# Mutating a nanobody at its interface with a DUF2283 protein

The starting design is a 122-residue nanobody that sits across the strands and adjoining loops of its target, a DUF2283 domain-containing protein from Chloroflexota. All structures and binding changes described here come from computational prediction, not measurement.

Target: MQIDYDPQADAIYIRLRGGNVDDTREISKYIYVDVDKTGVPLGLEILFASHVLADKDMTSVTLNIGHSLQVTS

Starting design: QVQLQESGGGSVQPGGSLTLSCAASGYTSSIDIMGWFRQAPGKENEGVAAIHIKSGITTYADSVKGRFTISRDNAKDTVYLRMNSLKPEDTAIYYCASRVKTDNPSANFDYWGQGTQVTVSS

In silico complex, binder last:
């Protein structure tokens, strides 16, 4: 998974997988999903991202990976 | 490659209207989004409005919603920004920009016009 930010355009793209974009569908204001011909999601697009995110600091992203599994067996 | 040229900027009084045009040329069939951005002196670029070419879905910044309208010509090579109820805060250089289709989509708006000045003052 790759996350891009264009500071001139204030746009975020979250690439889920490669492929040819056939259609773009609106999820909500500023947030769209690109799909291929079969409807498989390729990426998420956030336009005007500084209006979507609470922080305007676009220089960092935190990925929290959930708890390690506790195996009781 | 794509070339973008803006026109329609100028000076108006508060409450006035202007319509900006962005003419695209070159490999225009590759464009999947066209948008308008603005930069006031000493400030960062701000997204104003965008249109997804295939779907026709439009996006507006909250600061301009209800006042500005993005649209495109049926020929699909020109987009417009109709700006109504202009305020001094709208004073900026307005840029047209485009994102093109790729098999590896990204955030990048790779093609930008040179800008057109909009001035709102009494």
């Amino acid at each position: 998974m790759q996350i891009d930010y264009d500071p001139q355009a204030d746009a975020i793209y979250i690439r889920l997988r490669g492929g040819n974009v056939d259609d773009t569908r609106e999820i909500s204001k500023y947030i769209y999903v690109d799909v291929d011909k079969t409807g498989v999601p390729l990426g998420l697009e956030i336009l005007f991202a500084s209006h979507v995110l609470a922080d305007k600091d676009m220089t960092s992203v935190t990925l929290n990976i959930g708890h390690s599994l506790q195996v009781t067996s | 490659q794509v070339q973008l040229q803006e026109s329609g900027g100028g000076s108006v009084q508060p409450g006035g209207s202007l319509t900006l045009s962005c003419a695209a040329s070159g490999y225009t069939s590759s464009i999947d989004i066209m948008g308008w951005f603005r930069q006031a002196p000493g400030k960062e670029n701000e997204g104003v409005a965008a249109i997804h070419i295939k779907s026709g879905i439009t996006t507006y910044a909250d600061s301009v919603k209800g006042r500005f309208t993005i649209s495109r010509d049926n020929a699909k090579d020109t987009v417009y920004l109709r700006m109504n109820s202009l305020k001094p805060e709208d004073t900026a250089i307005y840029y047209c920009a485009s994102r093109v289709k790729t098999d590896n989509p990204s955030a990048n708006f790779d093609y930008w016009g040179q800008g057109t000045q909009v001035t709102v003052s009494s």

Numbering runs sequentially along each chain. The binder's CDR2 lies against target Y30, Y32 and E45, while CDR3 covers the target strands carrying D4, D6 and Y13. Binder framework residues F37, N45 and W112 meet the target loop at Q8 and A9.

## 1. Positions 57 and 103

The first candidate changes I to S at position 57, which touches target E26 and Y32, and D to E at position 103, which grazes target G19 and N20. Predicted stability is essentially unchanged, so the start remains the working design. Serine keeps only the Y32 contact, suggesting that E26 contributes little.

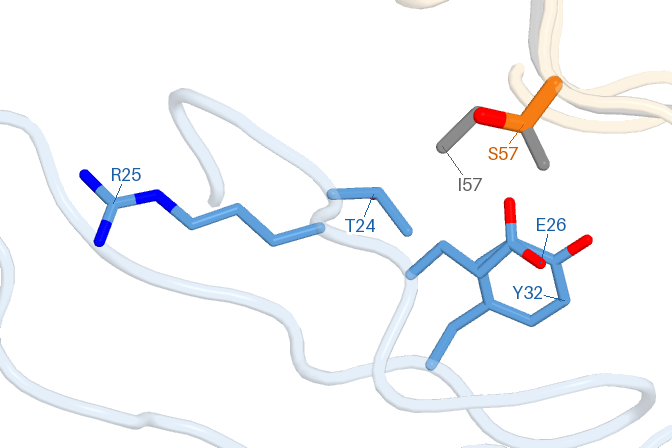
I (gray) to S (orange) at position 57, with target T24, R25, E26 and Y32 in blue. Only one of the repeated predictions is pictured each time, with dashes for its possible hydrogen bonds; a bond that most other predictions lack is treated as absent in the text.

## 2. Position 104

N to S at position 104 shortens a CDR3 side chain hydrogen-bonded to target R15. The mutation is predicted to be neutral and is not kept. Serine scarcely reaches R15, so the bond appears dispensable.

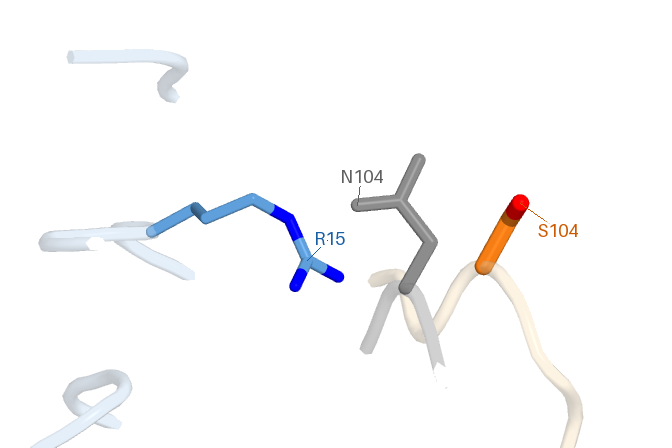
N to S at position 104, beside target R15.

## 3. Position 105

P to R at position 105 replaces a CDR3 proline that rests on target Y13 and V21 and bonds through its backbone to target R15. This is predicted to stabilize the complex and enters the working design. Arginine gives up the R15 bond but retains both other contacts and hydrogen-bonds to Y13. Pairing a nonpolar stem with a polar tip may suit this patch.

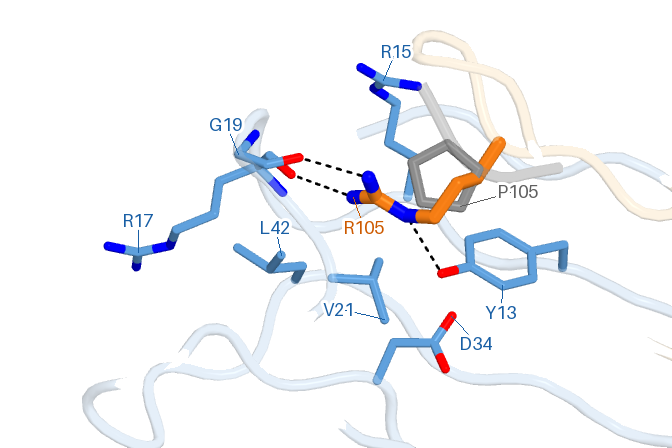
P to R at position 105, among target Y13, R15, V21 and D34.

## 4. Position 33

In CDR1, I to L at position 33 reshapes a side chain lying against target L47. Predicted stability holds level, and the working design stays unchanged. Leucine preserves the contact and binder T59 also reaches L47, so either isomer seems to fit.

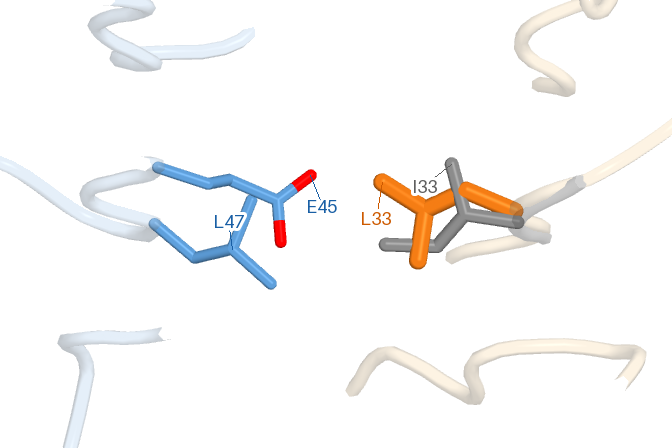
I to L at position 33, near target E45 and L47.

## 5. Position 109

F to Q at position 109 removes a CDR3 ring that contacts target A9, on a residue whose backbone bonds to target D6. The mutation is predicted to destabilize the complex severely and is dropped. No reliable pose emerges, but polar glutamine plausibly cannot replace the ring's hydrophobic packing.

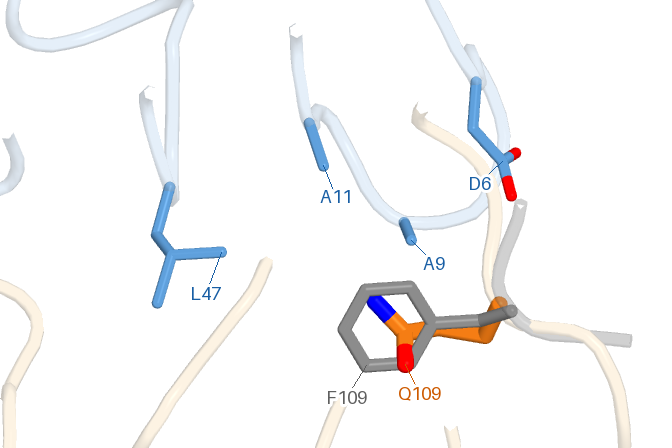
F to Q at position 109, overlaid on the earlier pose with target D6, A9, A11 and L47.

## 6. Positions 55 and 109

S to E at position 55, at the edge of target D23 and T24, accompanies F to N at position 109, which contacts target D6 and A9. Strong predicted destabilization rules out the pair, and the pose is uncertain. Losing the ring again could suffice, although glutamate might also repel D23.

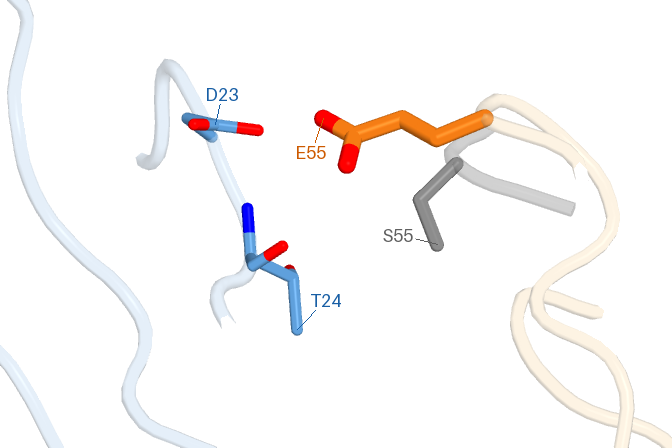
S to E at position 55, near target D23 and T24.

## 7. Position 105

R to K at position 105 preserves the charge of a residue touching target Y13 and V21. The complex is predicted to be about as stable, and arginine stays. Lysine instead bonds to the backbone of target G19, while new backbone bonds from binder N104 and A107 may offset the lost packing.

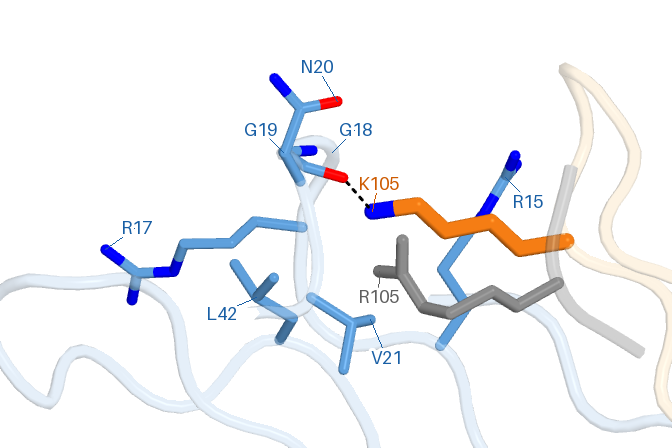
R to K at position 105, with target R15, G19 and V21.

## 8. Positions 33 and 106

This candidate combines I to L at position 33, against target L47, with S to T at position 106, which brushes target D4 and Y13. With no appreciable change predicted, neither is adopted. Leucine still meets L47 and threonine settles against D4, but binder R105 leaves target V21, perhaps an even trade.

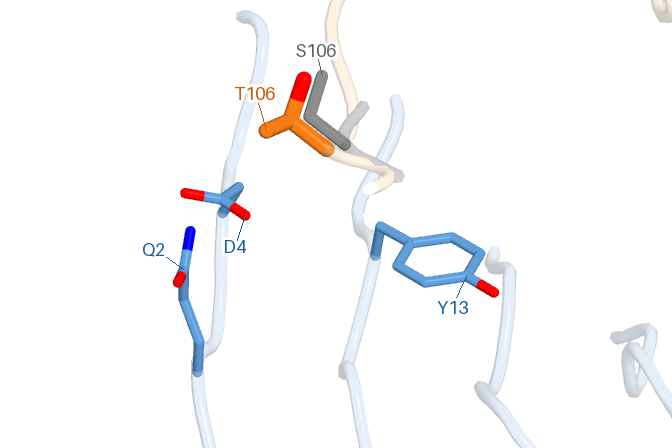
S to T at position 106, near target Q2, D4 and Y13.

## 9. Positions 104 and 109

N to D at position 104 alters a hydrogen-bond partner of target R15, and F to Y at position 109 adds a hydroxyl to the residue meeting target D6 and A9. Together they are predicted to destabilize the complex and are discarded. Tyrosine keeps its contacts and adds target A11, but aspartate disengages and binder A107 loses target A11 and I12. The hydroxyl may disturb local packing, though either mutation could be responsible.

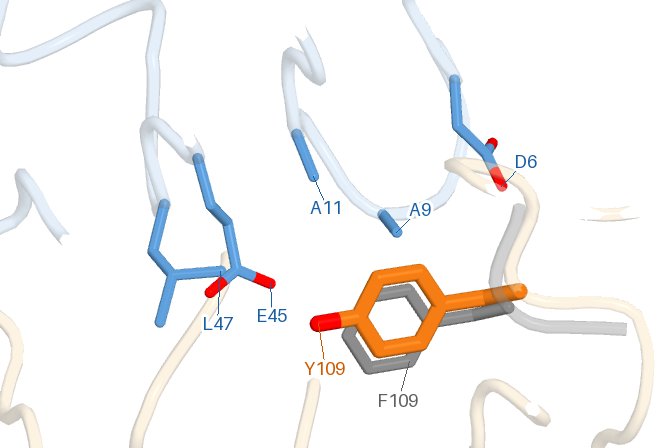
F to Y at position 109, with target D6, A9 and A11.

## 10. Position 105

R to Y at position 105 substitutes a ring for the arginine on target Y13 and V21. It is predicted neither to stabilize nor to destabilize the complex, so arginine remains. Tyrosine's backbone bonds to target Q2 and neighboring contacts shift, suggesting an adaptable loop.

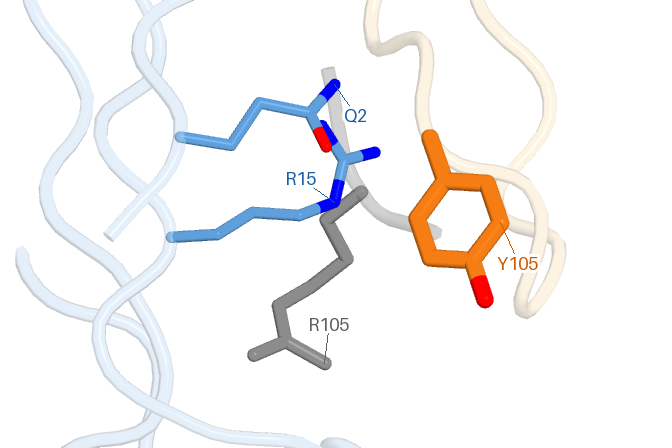
R to Y at position 105, with the earlier binder overlaid on the new pose near target Q2 and R15.

## 11. Positions 52 and 105

H to R at position 52, which touches target Y32 and hydrogen-bonds to target E45, joins R to Y at position 105, on target Y13 and V21. The combination is predicted to destabilize the complex and is set aside. Arginine forms a salt bridge with E45 and tyrosine covers Y13 and V21, so the contacts offer no clear explanation. Since tyrosine alone is neutral, binder R52 is the likelier cause.

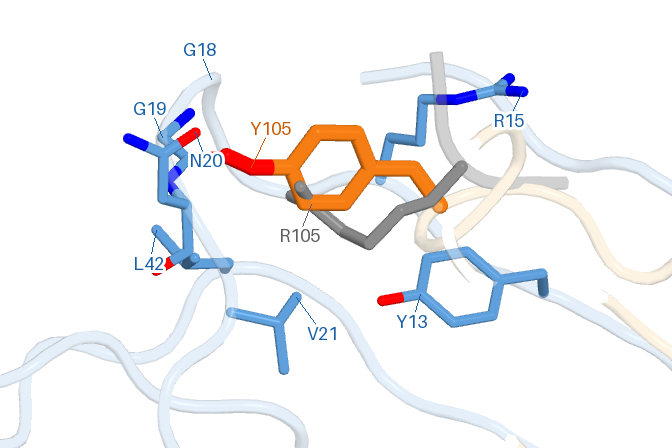
R to Y at position 105, among target Y13, R15, G19 and V21.

## 12. Positions 55 and 59

S to T at position 55, bordering target D23 and T24, comes with T to I at position 59, which contacts target Y30 and F48 and hydrogen-bonds to target Y32. A large destabilization is predicted, and neither is retained. The binder cannot be placed confidently. Isoleucine may crowd the aromatic patch, but the two effects cannot be separated.

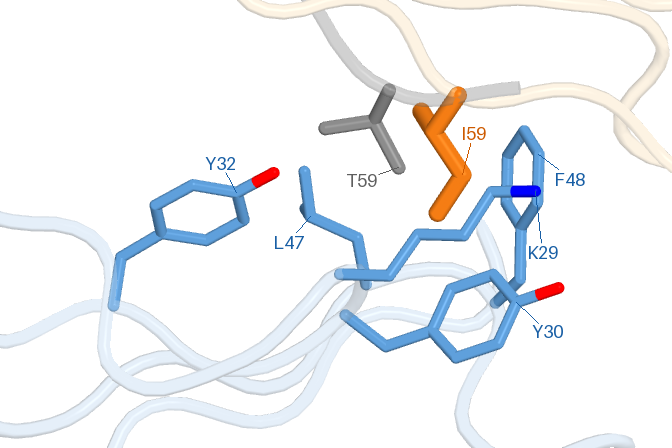
T to I at position 59, with target Y30, Y32 and F48.

## 13. Positions 57 and 59

I to Q at position 57 and T to V at position 59 alter two neighbors of target Y32, the latter also touching target Y30 and F48. Predicted stability is similar, leaving the working design in place. Valine loses the Y32 hydrogen bond but reaches target L47, and glutamine's bonds to the target backbone at T24 and E26 may compensate.

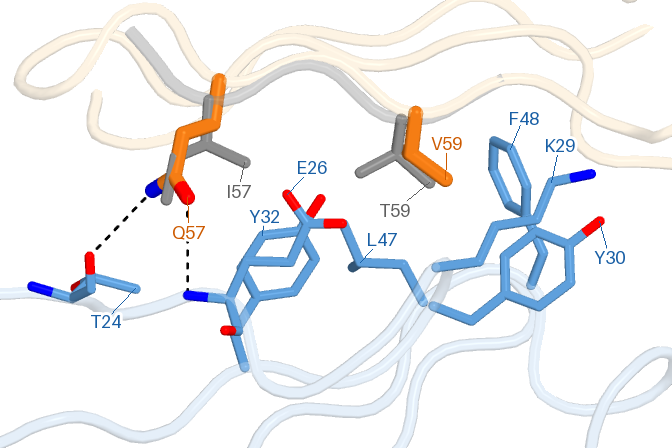
T to V at position 59 and I to Q at position 57, with target T24, E26, Y30 and Y32.

## 14. Positions 99 and 107

R to K at position 99 modifies the salt bridge to target E45, while A to L at position 107 enlarges a residue against target D4, A11 and I12. The candidate is predicted to destabilize the complex and goes no further. Lysine preserves the bridge, whereas leucine trades A11 and I12 for target Y13. Excess bulk is a plausible but unisolated cause.

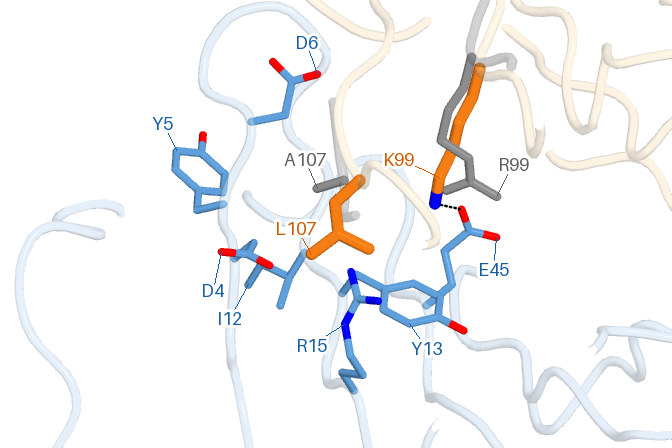
A to L at position 107 and R to K at position 99, with target D4, Y13 and E45.

## 15. Positions 33 and 108

I to L at position 33, against target L47, is paired with N to R at position 108, which skims target D6. The pair is predicted to stabilize the complex, and both carry forward. Their own contacts are unchanged, but binder T59 gains packing against target Y32 and L47, and binder R105 bonds to the backbone of target L42. Because leucine alone is neutral, the new arginine likely matters, perhaps by attracting the acidic D6.

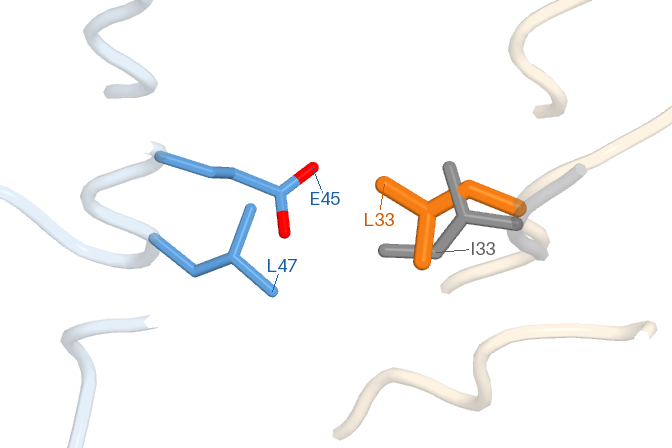
I to L at position 33, beside target E45 and L47.

## 16. Position 106

S to T at position 106 adds a methyl group to a residue in light contact with target D4 and Y13. The predicted effect is negligible, so serine stays. Threonine meets D4, while binder R105 exchanges hydrogen bonds, including that to Y13, for a salt bridge to target D34. These shifts may cancel.

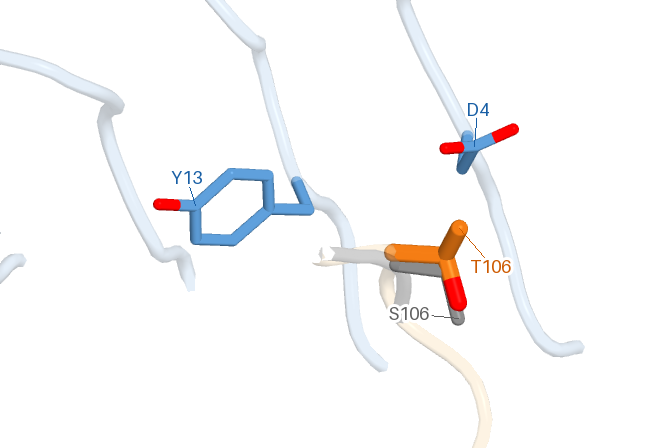
S to T at position 106, beside target D4 and Y13.

## 17. Position 99

R to V at position 99 removes the charge paired with target E45. Destabilization is predicted, and arginine is retained. Valine makes no lasting target contact, consistent with a need for both reach and positive charge.

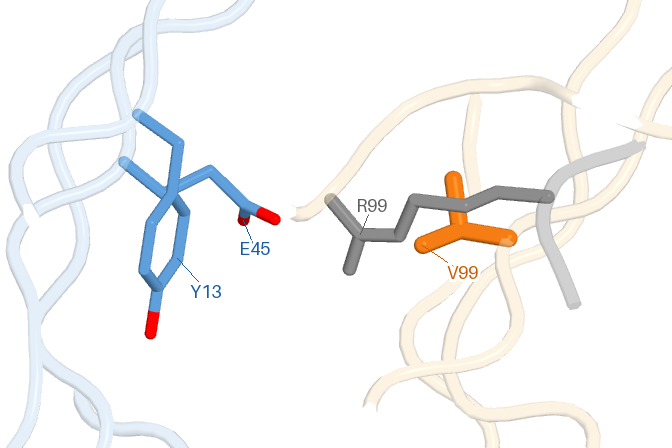
R to V at position 99, with target Y13 and E45.

## 18. Positions 57 and 106

I to L at position 57, against target R25 and Y32, accompanies S to N at position 106, at the fringe of target D4 and Y13. This candidate is predicted to stabilize the complex and becomes the working design. Leucine keeps both contacts and asparagine rests against D4. Binder T58 gains a backbone bond to Y32 as binder Y60 loses one to target Y30. The fit may be closer, though neither mutation can be credited alone.

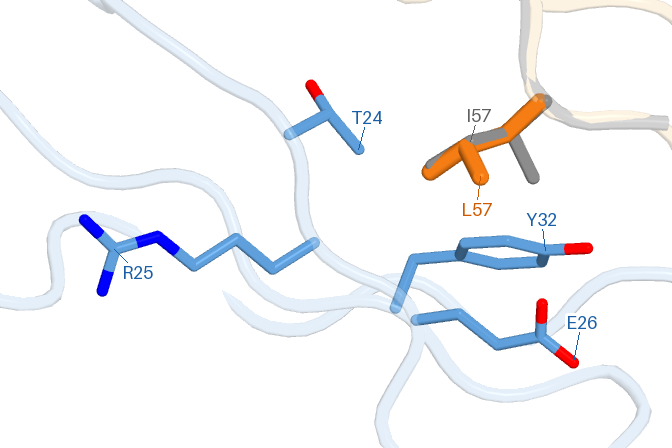
I to L at position 57, with target R25 and Y32.

## 19. Positions 59 and 99

T to S at position 59 trims a residue touching target Y30, Y32 and F48, and R to Q at position 99 neutralizes a partner of target E45. The pair is predicted to destabilize the complex and is rejected. Serine keeps only the Y32 hydrogen bond, glutamine replaces the salt bridge with a hydrogen bond, and binder H52 loses E45. Reduced packing and lost charge could both contribute.

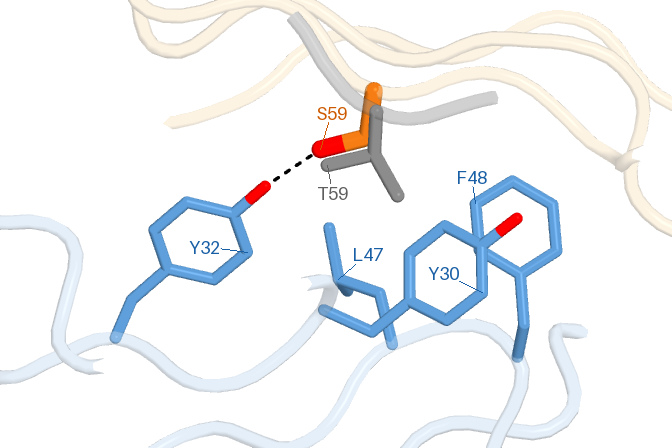
T to S at position 59, with target Y30, Y32 and F48.

## The final design and what the predictions favor

Candidate 18 is the best overall, carrying L33, L57, R105, N106 and R108. Together these mutations are predicted to stabilize the complex greatly relative to the start, with moderate confidence in the modelled interface.

Final design: QVQLQESGGGSVQPGGSLTLSCAASGYTSSIDLMGWFRQAPGKENEGVAAIHIKSGLTTYADSVKGRFTISRDNAKDTVYLRMNSLKPEDTAIYYCASRVKTDNRNARFDYWGQGTQVTVSS

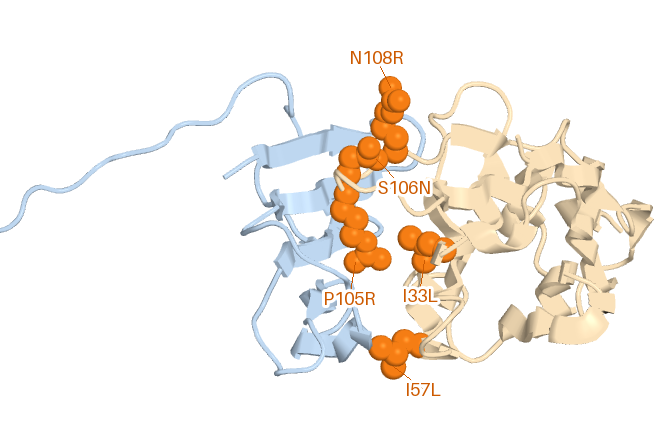
The final complex, with the target pale blue, the binder pale orange and mutated side chains as orange spheres.

The predictions favor a hydrophobic ring at binder position 109, against target A9, and a long, positive side chain at 99, paired with target E45. They prefer arginine to proline at 105, beside target Y13, although lysine and tyrosine fare about as well as arginine.

Evidence from combined mutations is less direct. It favors binder H52 near target E45, a small residue at 107, and threonine or possibly valine at 59, against target Y30 and F48. It also supports binder R108 with L33, and L57 with N106.

The clearest changes to avoid are polar amides at binder position 109 and loss of charge at 99. Added bulk at 52, 59 or 107 also appears only in candidates predicted to be less stable.